# Reading an antibody interface with a RelE/ParE family toxin

The target is a bacterial type II toxin-antitoxin system RelE/ParE family toxin: MARQQIQITLGVRFFRTARGNEPVREWLNALGQIERRVIGEEIKTVQLGWPLGMPLVRKMSADLWEIRVMMPRRSARVLFTIVGDTMVLLHAFFKQSQTTPSDDLDVSVARLKALKRAI

The starting binder is an antibody Fv: VH: EVQLVESGGGLVKPGGSLRLSCAASGFSDDYFIEHWVRQAPGKGLEWVSSIFSDDGETYYADSVKGRFTISRDNSGNSLFLQMNSLRVEDTAVYYCARSVYVRNRNGEPSLKINWGQGTLVTVSS VL: QSVLTQTPSASGTPGQRVTISCSGSRSNIGGDFVYWFQQFPGAAPQLLIYRDNKRPSGVPARFSGSKSDTSASLAISGLRSEDEAHYYCAAWDGSGSSLVFGGGTKVTVL

Folding the sequences together gives this model.
Amino acid sequence: MARQQIQITLGVRFFRTARGNEPVREWLNALGQIERRVIGEEIKTVQLGWPLGMPLVRKMSADLWEIRVMMPRRSARVLFTIVGDTMVLLHAFFKQSQTTPSDDLDVSVARLKALKRAI
Amino acid sequence: EVQLVESGGGLVKPGGSLRLSCAASGFSDDYFIEHWVRQAPGKGLEWVSSIFSDDGETYYADSVKGRFTISRDNSGNSLFLQMNSLRVEDTAVYYCARSVYVRNRNGEPSLKINWGQGTLVTVSS
Amino acid sequence: QSVLTQTPSASGTPGQRVTISCSGSRSNIGGDFVYWFQQFPGAAPQLLIYRDNKRPSGVPARFSGSKSDTSASLAISGLRSEDEAHYYCAAWDGSGSSLVFGGGTKVTVL
């Protein structure tokens, strides 16, 4: 090894509520096979290439990032944070004209705060 | 290889309008952001506007907000910049650019940016 | 403030090392990635460095980027006559709502 700055593959973990539910896992499992595969492949791209920026990953705040996933009929967003060398998936949704970004951002921020309190 | 070609530049009086086009050859399924970047004669690069390929979200420099509109056609083959209420300080070479992450055989992402060769806009009395 | 500040010029003889600086703020360089572009006279810019210090395929190893806090640097080692060009730094600002450029640095090879 020539340097300490070696690109590492991130682990991935789903945010878990106090009741033990994993909202992003449940959201993914409710999708059809094609959409689940496409979103899963982009999550893996981020795991392999982290840290990443635009156009694939948007930094929302100091500890909050968004993966942007384009699919044939709609786009998805996956909000995540980094804990150590692990990507924690906080929230996921489809970008639709009636969904406001502030609502989905609020869910993600709330889950990030809950995660930080449980550490 | 994606190639970008701008057109629509020319001479226009202050207060006038122009519509710039950027034709892309070679289409990619990868996610990209397209940009307009301008360069006044003898000056540096200035970002003008961006449009996101996944949801059509747009952003503008403060200097052009309300006057310029970035758009793409339905197929995603061409990028446009509608420039209204032109001012002398809008005189520049206008470049289109596309930024995209491409993946190698191992799935490792790298950034690629394609640039057009530019089209000159001159705003003069 | 949001505009990146570059040294306006730098020069060297063939074989020397030249360093270009770029200063920004927490909303751009301090919070997001730095890009470097090379522009020859009469030509469009070309990407030289992304993600602070990564070279795209085809960019020689003598080009290197670095960042500390809100400032970035581009170094050209083993300077060659073909390196005579303008160099621009850039970064996303405001959580990706705008893109900002530096004013450019003219590198002259003596």
């Amino acid at each position: 090894m020539a340097r300490q700055q070696i690109q590492i593959t991130l682990g991935v973990r789903f945010f878990r509520t106090a009741r033990g539910n994993e909202p992003v896992r449940e959201w993914l499992n409710a999708l059809g096979q094609i959409e689940r595969r496409v979103i899963g492949e982009e999550i893996k791209t981020v795991q392999l290439g982290w840290p990443l920026g635009m156009p694939l990953v948007r930094k929302m705040s100091a500890d909050l990032w968004e993966i942007r996933v384009m699919m044939p009929r709609r786009s998805a967003r996956v909000l995540f944070t980094i804990v150590g060398d692990t990507m924690v998936l906080l929230h996921a949704f489809f970008k639709q004209s009636q969904t406001t970004p502030s609502d989905d951002l609020d869910v993600s921020v709330a889950r990030l705060k809950a995660l930080k309190r449980a550490i | 290889e994606v190639q970008l070609v701008e057109s629509g530049g020319g001479l226009v009086k202050p207060g006038g309008s122009l519509r710039l086009s950027c034709a892309a050859s070679g289409f990619s399924d990868d996610y990209f952001i397209e940009h307009w970047v301008r360069q006044a004669p003898g000056k540096g690069l200035e970002w003008v506007s961006s449009i996101f390929s996944d949801d059509g979200e747009t952003y503008y420099a403060d200097s052009v907000k309300g006057r310029f509109t970035i758009s793409r056609d339905n197929s995603g083959n061409s990028l446009f910049l509608q420039m209204n209420s032109l001012r002398v300080e809008d005189t520049a070479v206008y470049y289109c650019a596309r930024s995209v992450y491409v993946r190698n055989r191992n799935g490792e992402p790298s950034l690629k940016i394609n640039w057009g060769q530019g089209t000159l806009v001159t705003v003069s009395s | 403030q949001s505009v990146l500040t570059q040294t306006p010029s730098a020069s060297g003889t063939p074989g020397q090392r030249v360093t270009i600086s770029c200063s920004g703020s927490r909303s751009n360089i301090g919070g997001d990635f730095v890009y470097w572009f090379q522009q020859f006279p009469g030509a469009a810019p070309q990407l030289l460095i992304y993600r602070d210090n990564k070279r795209p395929s085809g960019v020689p190893a003598r080009f290197s980027g670095s960042k500390s806090d809100t400032s970035a640097s581009l170094a050209i080692s083993g300077l060659r006559s073909e390196d005579e060009a303008h160099y621009y730094c850039a970064a996303w600002d405001g959580s990706g709502s705008s893109l900002v450029f530096g004013g450019g640095t003219k590198v002259t090879v003596l």

The toxin's site combines a largely nonpolar loop, Pro51 to Leu56, with Met70 and the basic residues Arg58, Lys59, Arg68, Arg77 and Lys95. Binder residues are marked VH or VL, and numbering is sequential along each chain. All structures and binding outcomes here are computed, with no affinity measurements behind them. Each design edits the baseline, the best sequence so far.

## VH tyrosine in place of Asp29, threonine in place of Ile33, leucine in place of Pro109

VH Asp29 grazes toxin Met70, VH Ile33 rests on Met54 and Pro55, and VH Pro109 on Thr45, Gly49 and Leu52. What follows from replacing them?

Prediction: Computed affinity falls sharply. No reliable pose emerges to explain why.

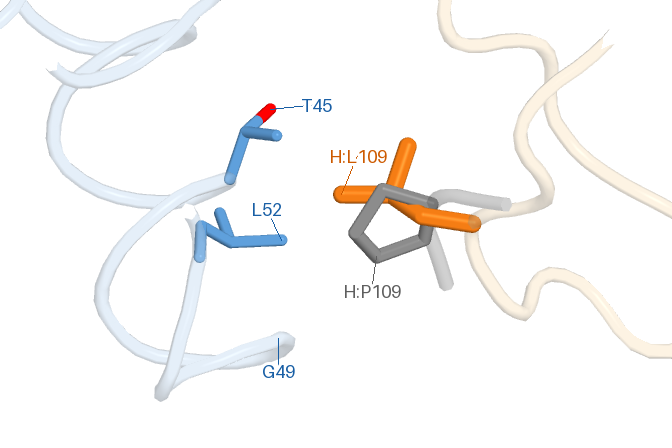
Leucine in place of VH Pro109, with the old side chain gray, the new orange, and toxin Thr45, Gly49 and Leu52 blue. Each close-up shows one of several predicted models, with close polar atoms joined by dashes; the description keeps to bonds found in a majority of the models.

## VH threonine in place of Ile33, leucine in place of Pro109; VL arginine in place of Gly31

VL Gly31 hydrogen-bonds through its backbone to toxin Lys59. How does arginine here combine with those two VH edits?

Prediction: The set is computed to be very unfavorable, again without a dependable pose. Suspicion falls on the shared VH edits.

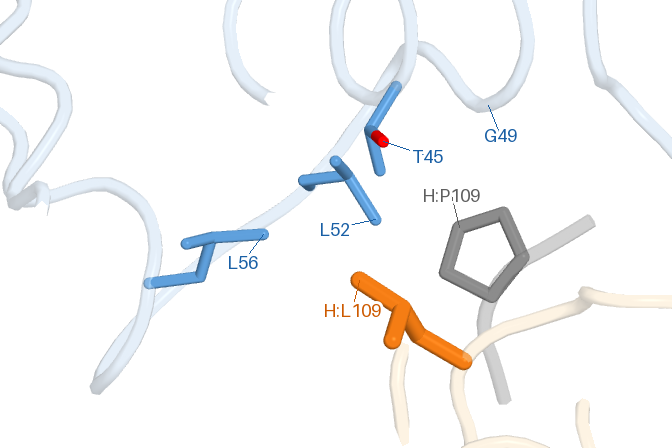
Leucine in place of VH Pro109, near toxin Thr45, Leu52 and Leu56.

## VH proline in place of Arg103, aspartate in place of Leu111; VL leucine in place of Ser95

VH Arg103 bonds with toxin Glu42 and Thr45, VH Leu111 brushes Pro55, and VL Ser95's backbone bonds to Arg58. Which way does binding move?

Prediction: Modelled affinity drops steeply, and the pose is uncertain. Charge beside the nonpolar loop may be costly, or proline may distort CDR-H3.

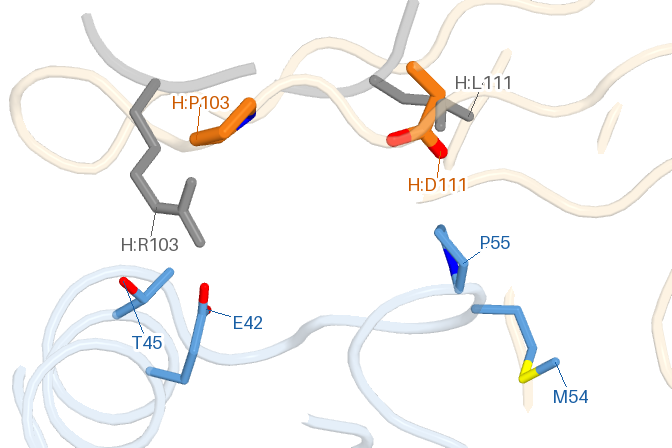
Proline and aspartate in place of VH Arg103 and Leu111, near toxin Glu42, Thr45 and Pro55.

## VH isoleucine in place of Phe52, tyrosine in place of Arg103, serine in place of Pro109; VL glycine in place of Arg51

VH Phe52 lies against toxin Met54 and Arg68, VH Arg103 and Pro109 meet Thr45, and VL Arg51 bonds to Pro51's backbone. What happens when all four change?

Prediction: The edits are predicted to weaken binding. Without a trustworthy pose, the cause stays open.

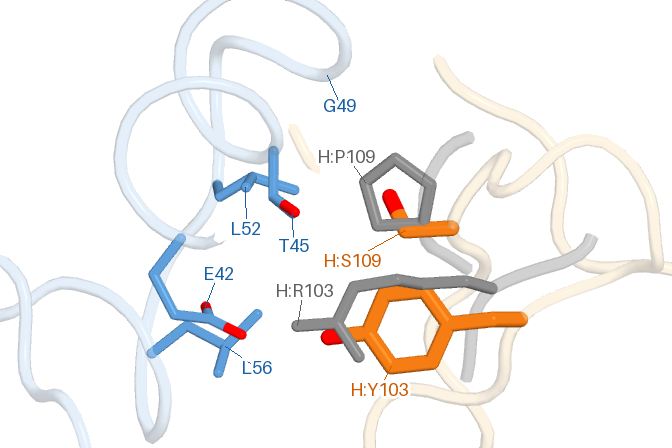
Serine and tyrosine in place of VH Pro109 and Arg103, near toxin Glu42, Thr45 and Leu52.

## VH phenylalanine in place of Tyr31, lysine in place of Arg103; VL leucine in place of Gly31

VH Tyr31 touches toxin Glu42, Leu56 and Met70, VH Arg103 pairs with Glu42, and VL Gly31 bonds to Lys59. What should we expect?

Prediction: Predicted affinity rises greatly, making this the baseline. VH Phe31 contacts toxin Pro55, Arg68 and Met70, VH Lys103 keeps the salt bridge, and VL Leu31 adds packing against Lys59 and Ser61. Better nonpolar contact may explain the joint gain.

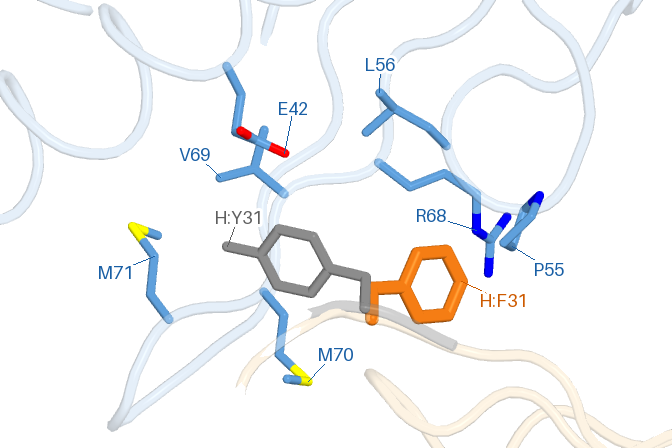
Phenylalanine in place of VH Tyr31, near toxin Pro55, Arg68 and Met70.

## VH serine in place of Asp29, methionine in place of Phe52, leucine in place of Gly107

VH Asp29 has no steady partner, VH Phe52 covers toxin Met54 and Arg68, and VH Gly107 skims Thr45 and Leu48. How does this design fare?

Prediction: Computed affinity falls far, leaving no clear pose. Flexible methionine may substitute poorly for the flat ring.

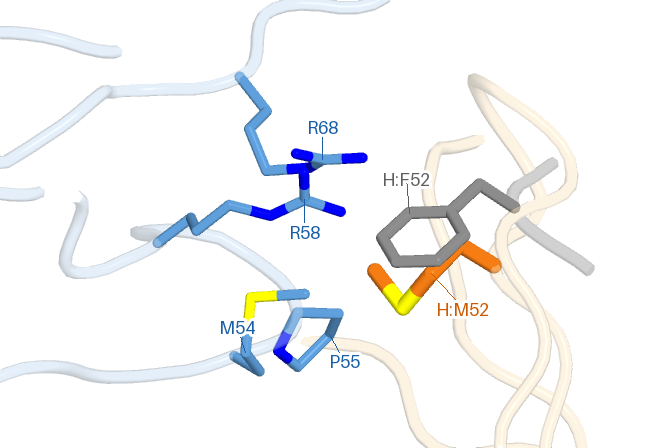
Methionine in place of VH Phe52, near toxin Met54 and Arg68.

## VH arginine in place of Lys103; VL arginine in place of Leu31

VH Lys103 bonds with toxin Glu42 and Thr45, while VL Leu31 leans on Lys59 and Ser61. What do two arginines do?

Prediction: Predicted affinity holds about level, and the baseline stays. Some packing goes, but both positions keep their polar bonds, which may suffice.

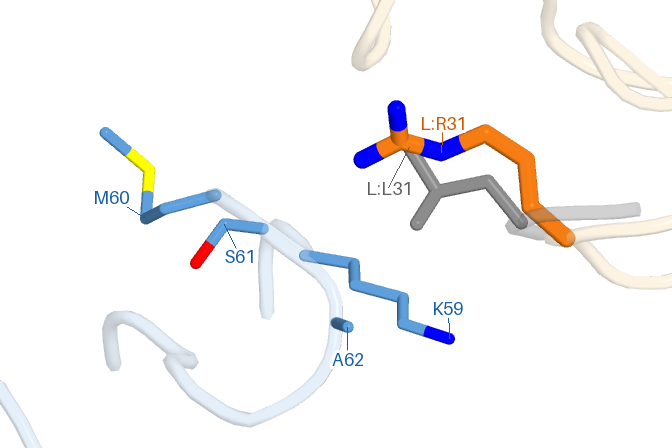
Arginine in place of VL Leu31, near toxin Lys59 and Ser61.

## VH valine in place of Phe52, isoleucine in place of Val100

VH Phe52 spans toxin Met54 and Arg68, and VH Val100 just reaches Pro55. What if one shrinks and the other grows?

Prediction: The pair is computed to be strongly unfavorable. VH Val52 reaches only Met54, VH Ile100 has no steady contact, and VH Asp55 and Glu57 lose bridges to Arg77 and Lys95, though Asp55 gains Arg58. The ring may help position its acidic neighbors.

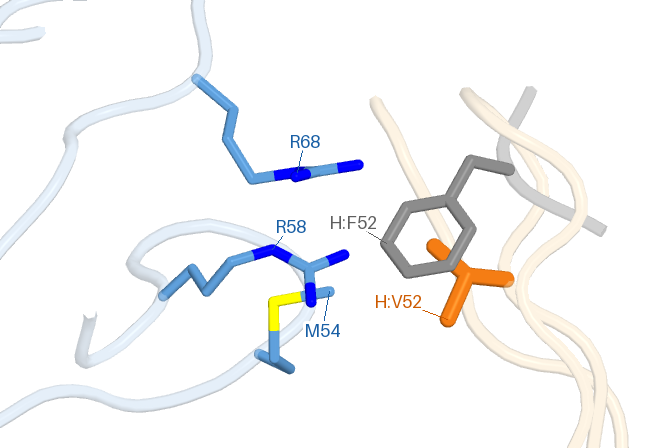
Valine in place of VH Phe52, near toxin Met54, Arg58 and Arg68.

## VH tyrosine in place of both Phe52 and Asp54

VH Phe52 touches toxin Arg68, and VH Asp54 forms salt bridges with Arg68 and Arg77. How do tyrosines compare?

Prediction: They are predicted to weaken binding greatly. No pose is reliable, but losing an acid facing two arginines is a plausible cause.

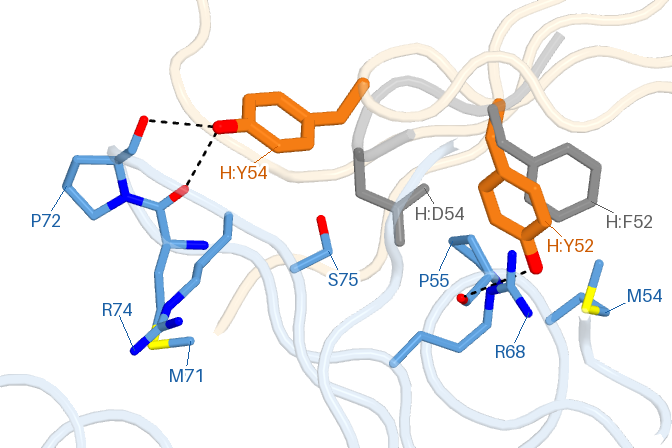
Tyrosines in place of VH Phe52 and Asp54, near toxin Met54, Arg68 and Ser75.

## VH tyrosine in place of Asp30 and Asn106, aspartate in place of Phe32, alanine in place of Ser53

VH Asp30 lacks a steady contact, while VH Phe32, Ser53 and Asn106 graze toxin Pro55, Met70 and Leu48, respectively. What comes of editing them?

Prediction: Modelled affinity plunges, with no settled pose. Such faint contacts do not explain the loss.

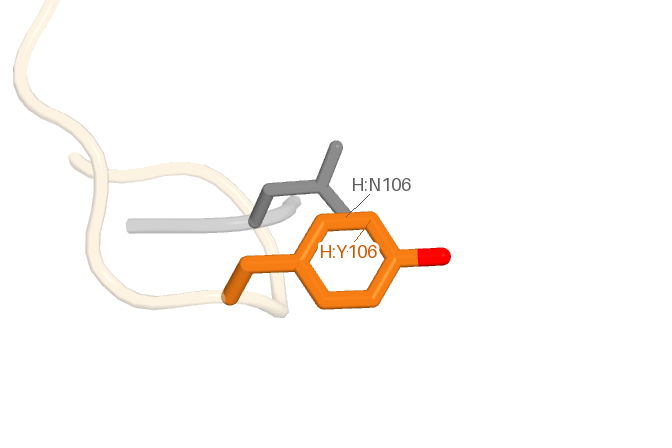
Tyrosine in place of VH Asn106, with no toxin residue close enough to draw.

## VH glycine in place of Ser99, serine in place of Gly107; VL glutamate in place of Asp32, tryptophan in place of Tyr35

The VH pair lightly touches toxin Pro55, Thr45 and Leu48, and the VL pair Lys59 and Met54. Where does affinity go?

Prediction: Computed affinity falls steeply. The pose is unresolved, and the old contacts offer little explanation.

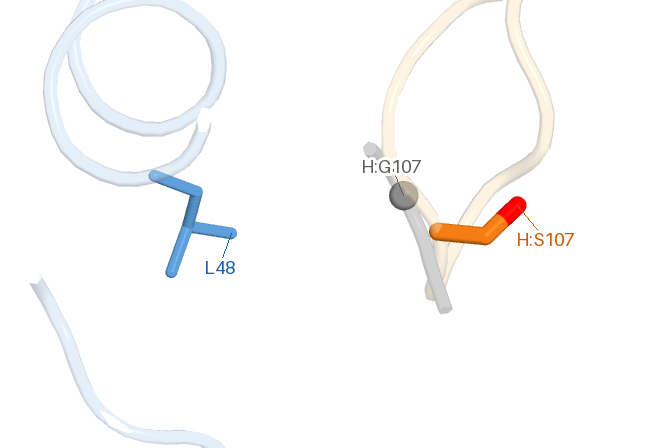
Serine in place of VH Gly107, near toxin Leu48.

## VH asparagine in place of Ser53, glutamine in place of Pro109; VL leucine in place of Trp92, glutamine in place of Ser95

VH Ser53 brushes toxin Met70, VH Pro109 meets Leu52, VL Trp92 covers Met54, and VL Ser95 engages Met60. What is the combined effect?

Prediction: It is computed to be highly unfavorable. No dependable pose results, though reduced cover for the nonpolar loop could contribute.

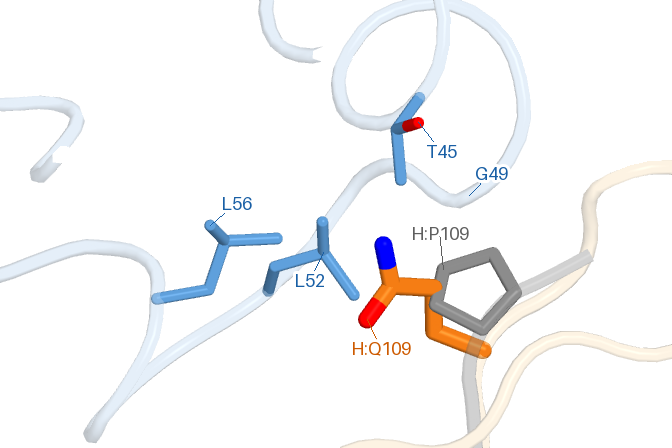
Glutamine in place of VH Pro109, overlaid on the baseline pose near toxin Thr45, Gly49 and Leu52.

## VH leucine in place of Ile33; VL arginine in place of Leu31

VH Ile33 sits against toxin Met54 and Pro55, and VL Leu31 against Lys59 and Ser61. What do an isomer and a charge bring?

Prediction: They are predicted to strengthen binding, and both join the baseline. VH Leu33 keeps Pro55, which VH Phe52 now also contacts, and VL Arg31 adds a hydrogen bond to Lys59's backbone. Either the repacking or the bond could be responsible.

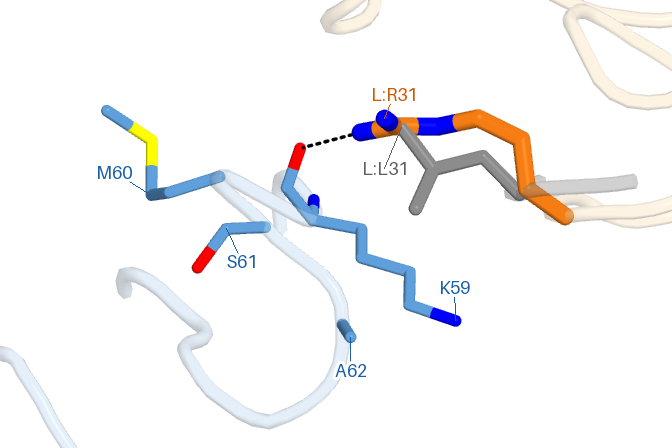
Arginine in place of VL Leu31, beside toxin Lys59, Met60 and Ser61.

## VH serine in place of Asp30, glutamine in place of Ser53, isoleucine in place of Tyr101

VH Asp30 now contacts toxin Met70, which VH Ser53 grazes. VH Tyr101 touches Leu52, Pro55 and Leu56 and bonds to Gly53's backbone. How does binding respond?

Prediction: Modelled affinity is essentially unchanged, so the baseline stands. VH Ile101 keeps only Pro55 and VH Ser30 releases Met70, but VH Gln53 settles against Met70, perhaps compensating.

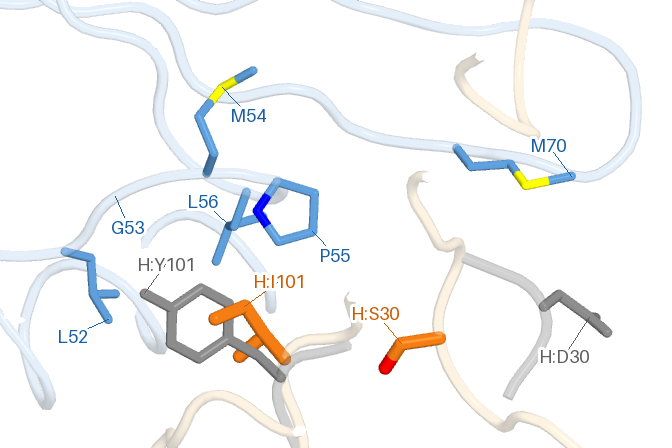
Isoleucine and serine in place of VH Tyr101 and Asp30, near toxin Leu52, Pro55 and Met70.

## VH glycine in place of Asp30, alanine in place of Leu111

VH Asp30 rests on toxin Met70, and VH Leu111 skims Met54 and Pro55. What does trimming both do?

Prediction: Predicted affinity falls sharply. VH Gly30 hardly reaches Met70, VH Ala111 has no steady partner, and VH Tyr101 loses its Gly53 bond. VH Leu111 may brace CDR-H3, consistent with the earlier aspartate design.

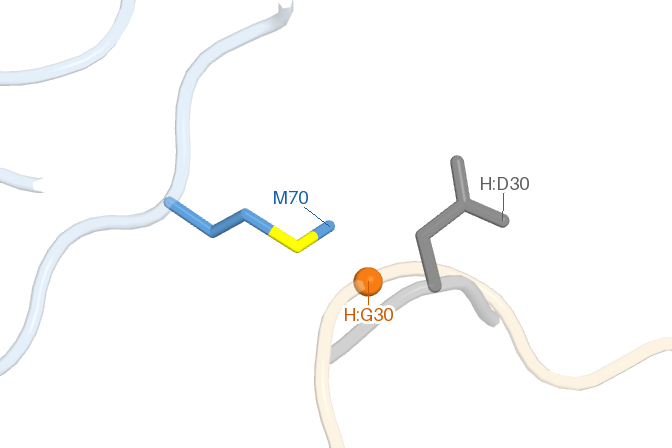
Glycine in place of VH Asp30, near toxin Met70.

## VH leucine in place of Phe31, Tyr101 and Pro109, arginine in place of Lys103

VH Phe31 and Tyr101 share toxin Pro55 and Leu56, VH Lys103 pairs with Glu42, and VH Pro109 meets Thr45, Gly49 and Leu52. What results?

Prediction: Computed affinity rises, and all four edits carry forward. VH Leu31 keeps its predecessor's partners, VH Leu101 holds Pro55 and Leu56, and VH Leu109 holds Leu52. VH Arg103 lacks the Glu42 bridge, but new contacts from VH Glu57 to Arg77 and VH Tyr59 to Met54 may outweigh that. With VH Leu109 tolerated here, VH Thr33 becomes the likelier culprit in the first two designs, although the background differs.

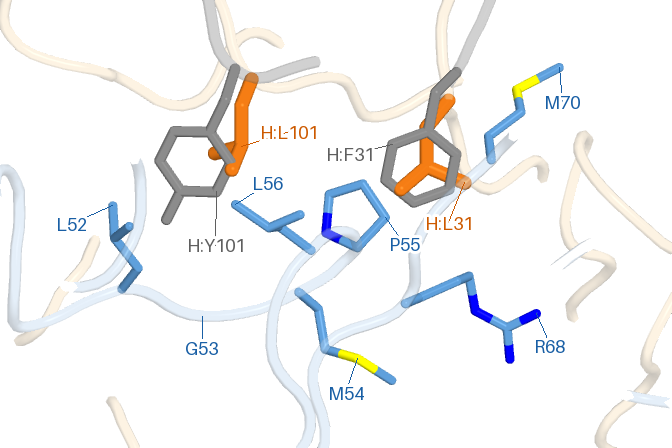
Leucines in place of VH Phe31 and Tyr101, near toxin Pro55, Leu56 and Met70.

## VH tyrosine in place of Asp54, glutamine in place of Glu57, histidine in place of Leu101

Both VH acids pair with toxin Arg68 and Arg77, and VH Glu57 also with Arg58 and Lys95. VH Leu101 touches Pro55 and Leu56. How do their replacements fare?

Prediction: They are predicted to weaken binding severely, with no convincing pose. Lost charge pairing is a likely reason.

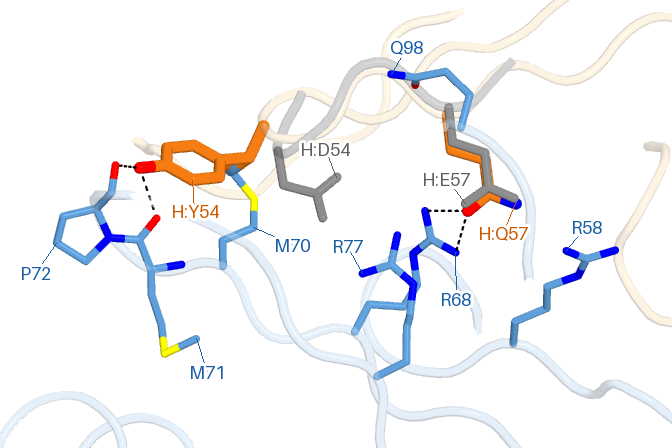
Tyrosine and glutamine in place of VH Asp54 and Glu57, near toxin Arg58, Arg68 and Arg77.

## What this target wants

The best design carries leucine at VH 31, 33, 101 and 109 and arginine at VL 31, with predicted affinity far above the start: VH: EVQLVESGGGLVKPGGSLRLSCAASGFSDDLFLEHWVRQAPGKGLEWVSSIFSDDGETYYADSVKGRFTISRDNSGNSLFLQMNSLRVEDTAVYYCARSVLVRNRNGELSLKINWGQGTLVTVSS VL: QSVLTQTPSASGTPGQRVTISCSGSRSNIGRDFVYWFQQFPGAAPQLLIYRDNKRPSGVPARFSGSKSDTSASLAISGLRSEDEAHYYCAAWDGSGSSLVFGGGTKVTVL

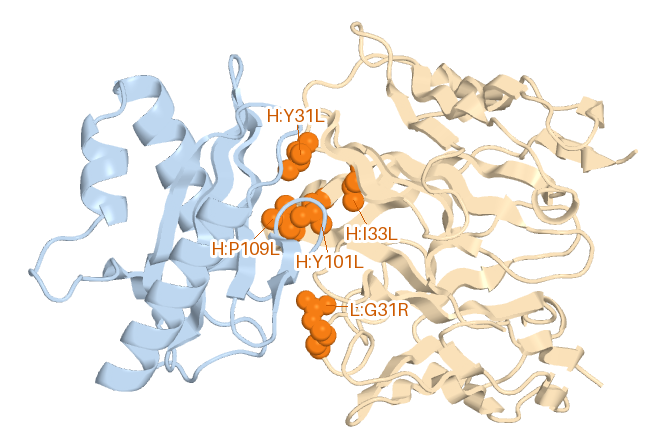
The final complex, with toxin pale blue, binder pale orange, and side chains that differ from the start as orange spheres.

The predictions favor acids at VH 54, 55 and 57 facing the toxin's basic patch, with VH Phe52 spanning Met54, Pro55 and Arg68. Over the nonpolar loop they favor hydrophobic side chains: VH Leu31, Leu101 and Leu109, and VL Phe33 and Trp92. Hydrogen bonds complete the interface, from VL Arg31 to toxin Lys59, VL Arg51 to Pro51, and VH Tyr59 and VL Ser95 to Arg58. The bridge to toxin Glu42 appears dispensable.

The predictions disfavor neutralizing VH Asp54 or Glu57, replacing VH Phe52, putting threonine at VH 33, and shrinking or charging VH Leu111. Even lightly touching positions deserve caution. Because every design combines edits, each single-position preference remains an inference.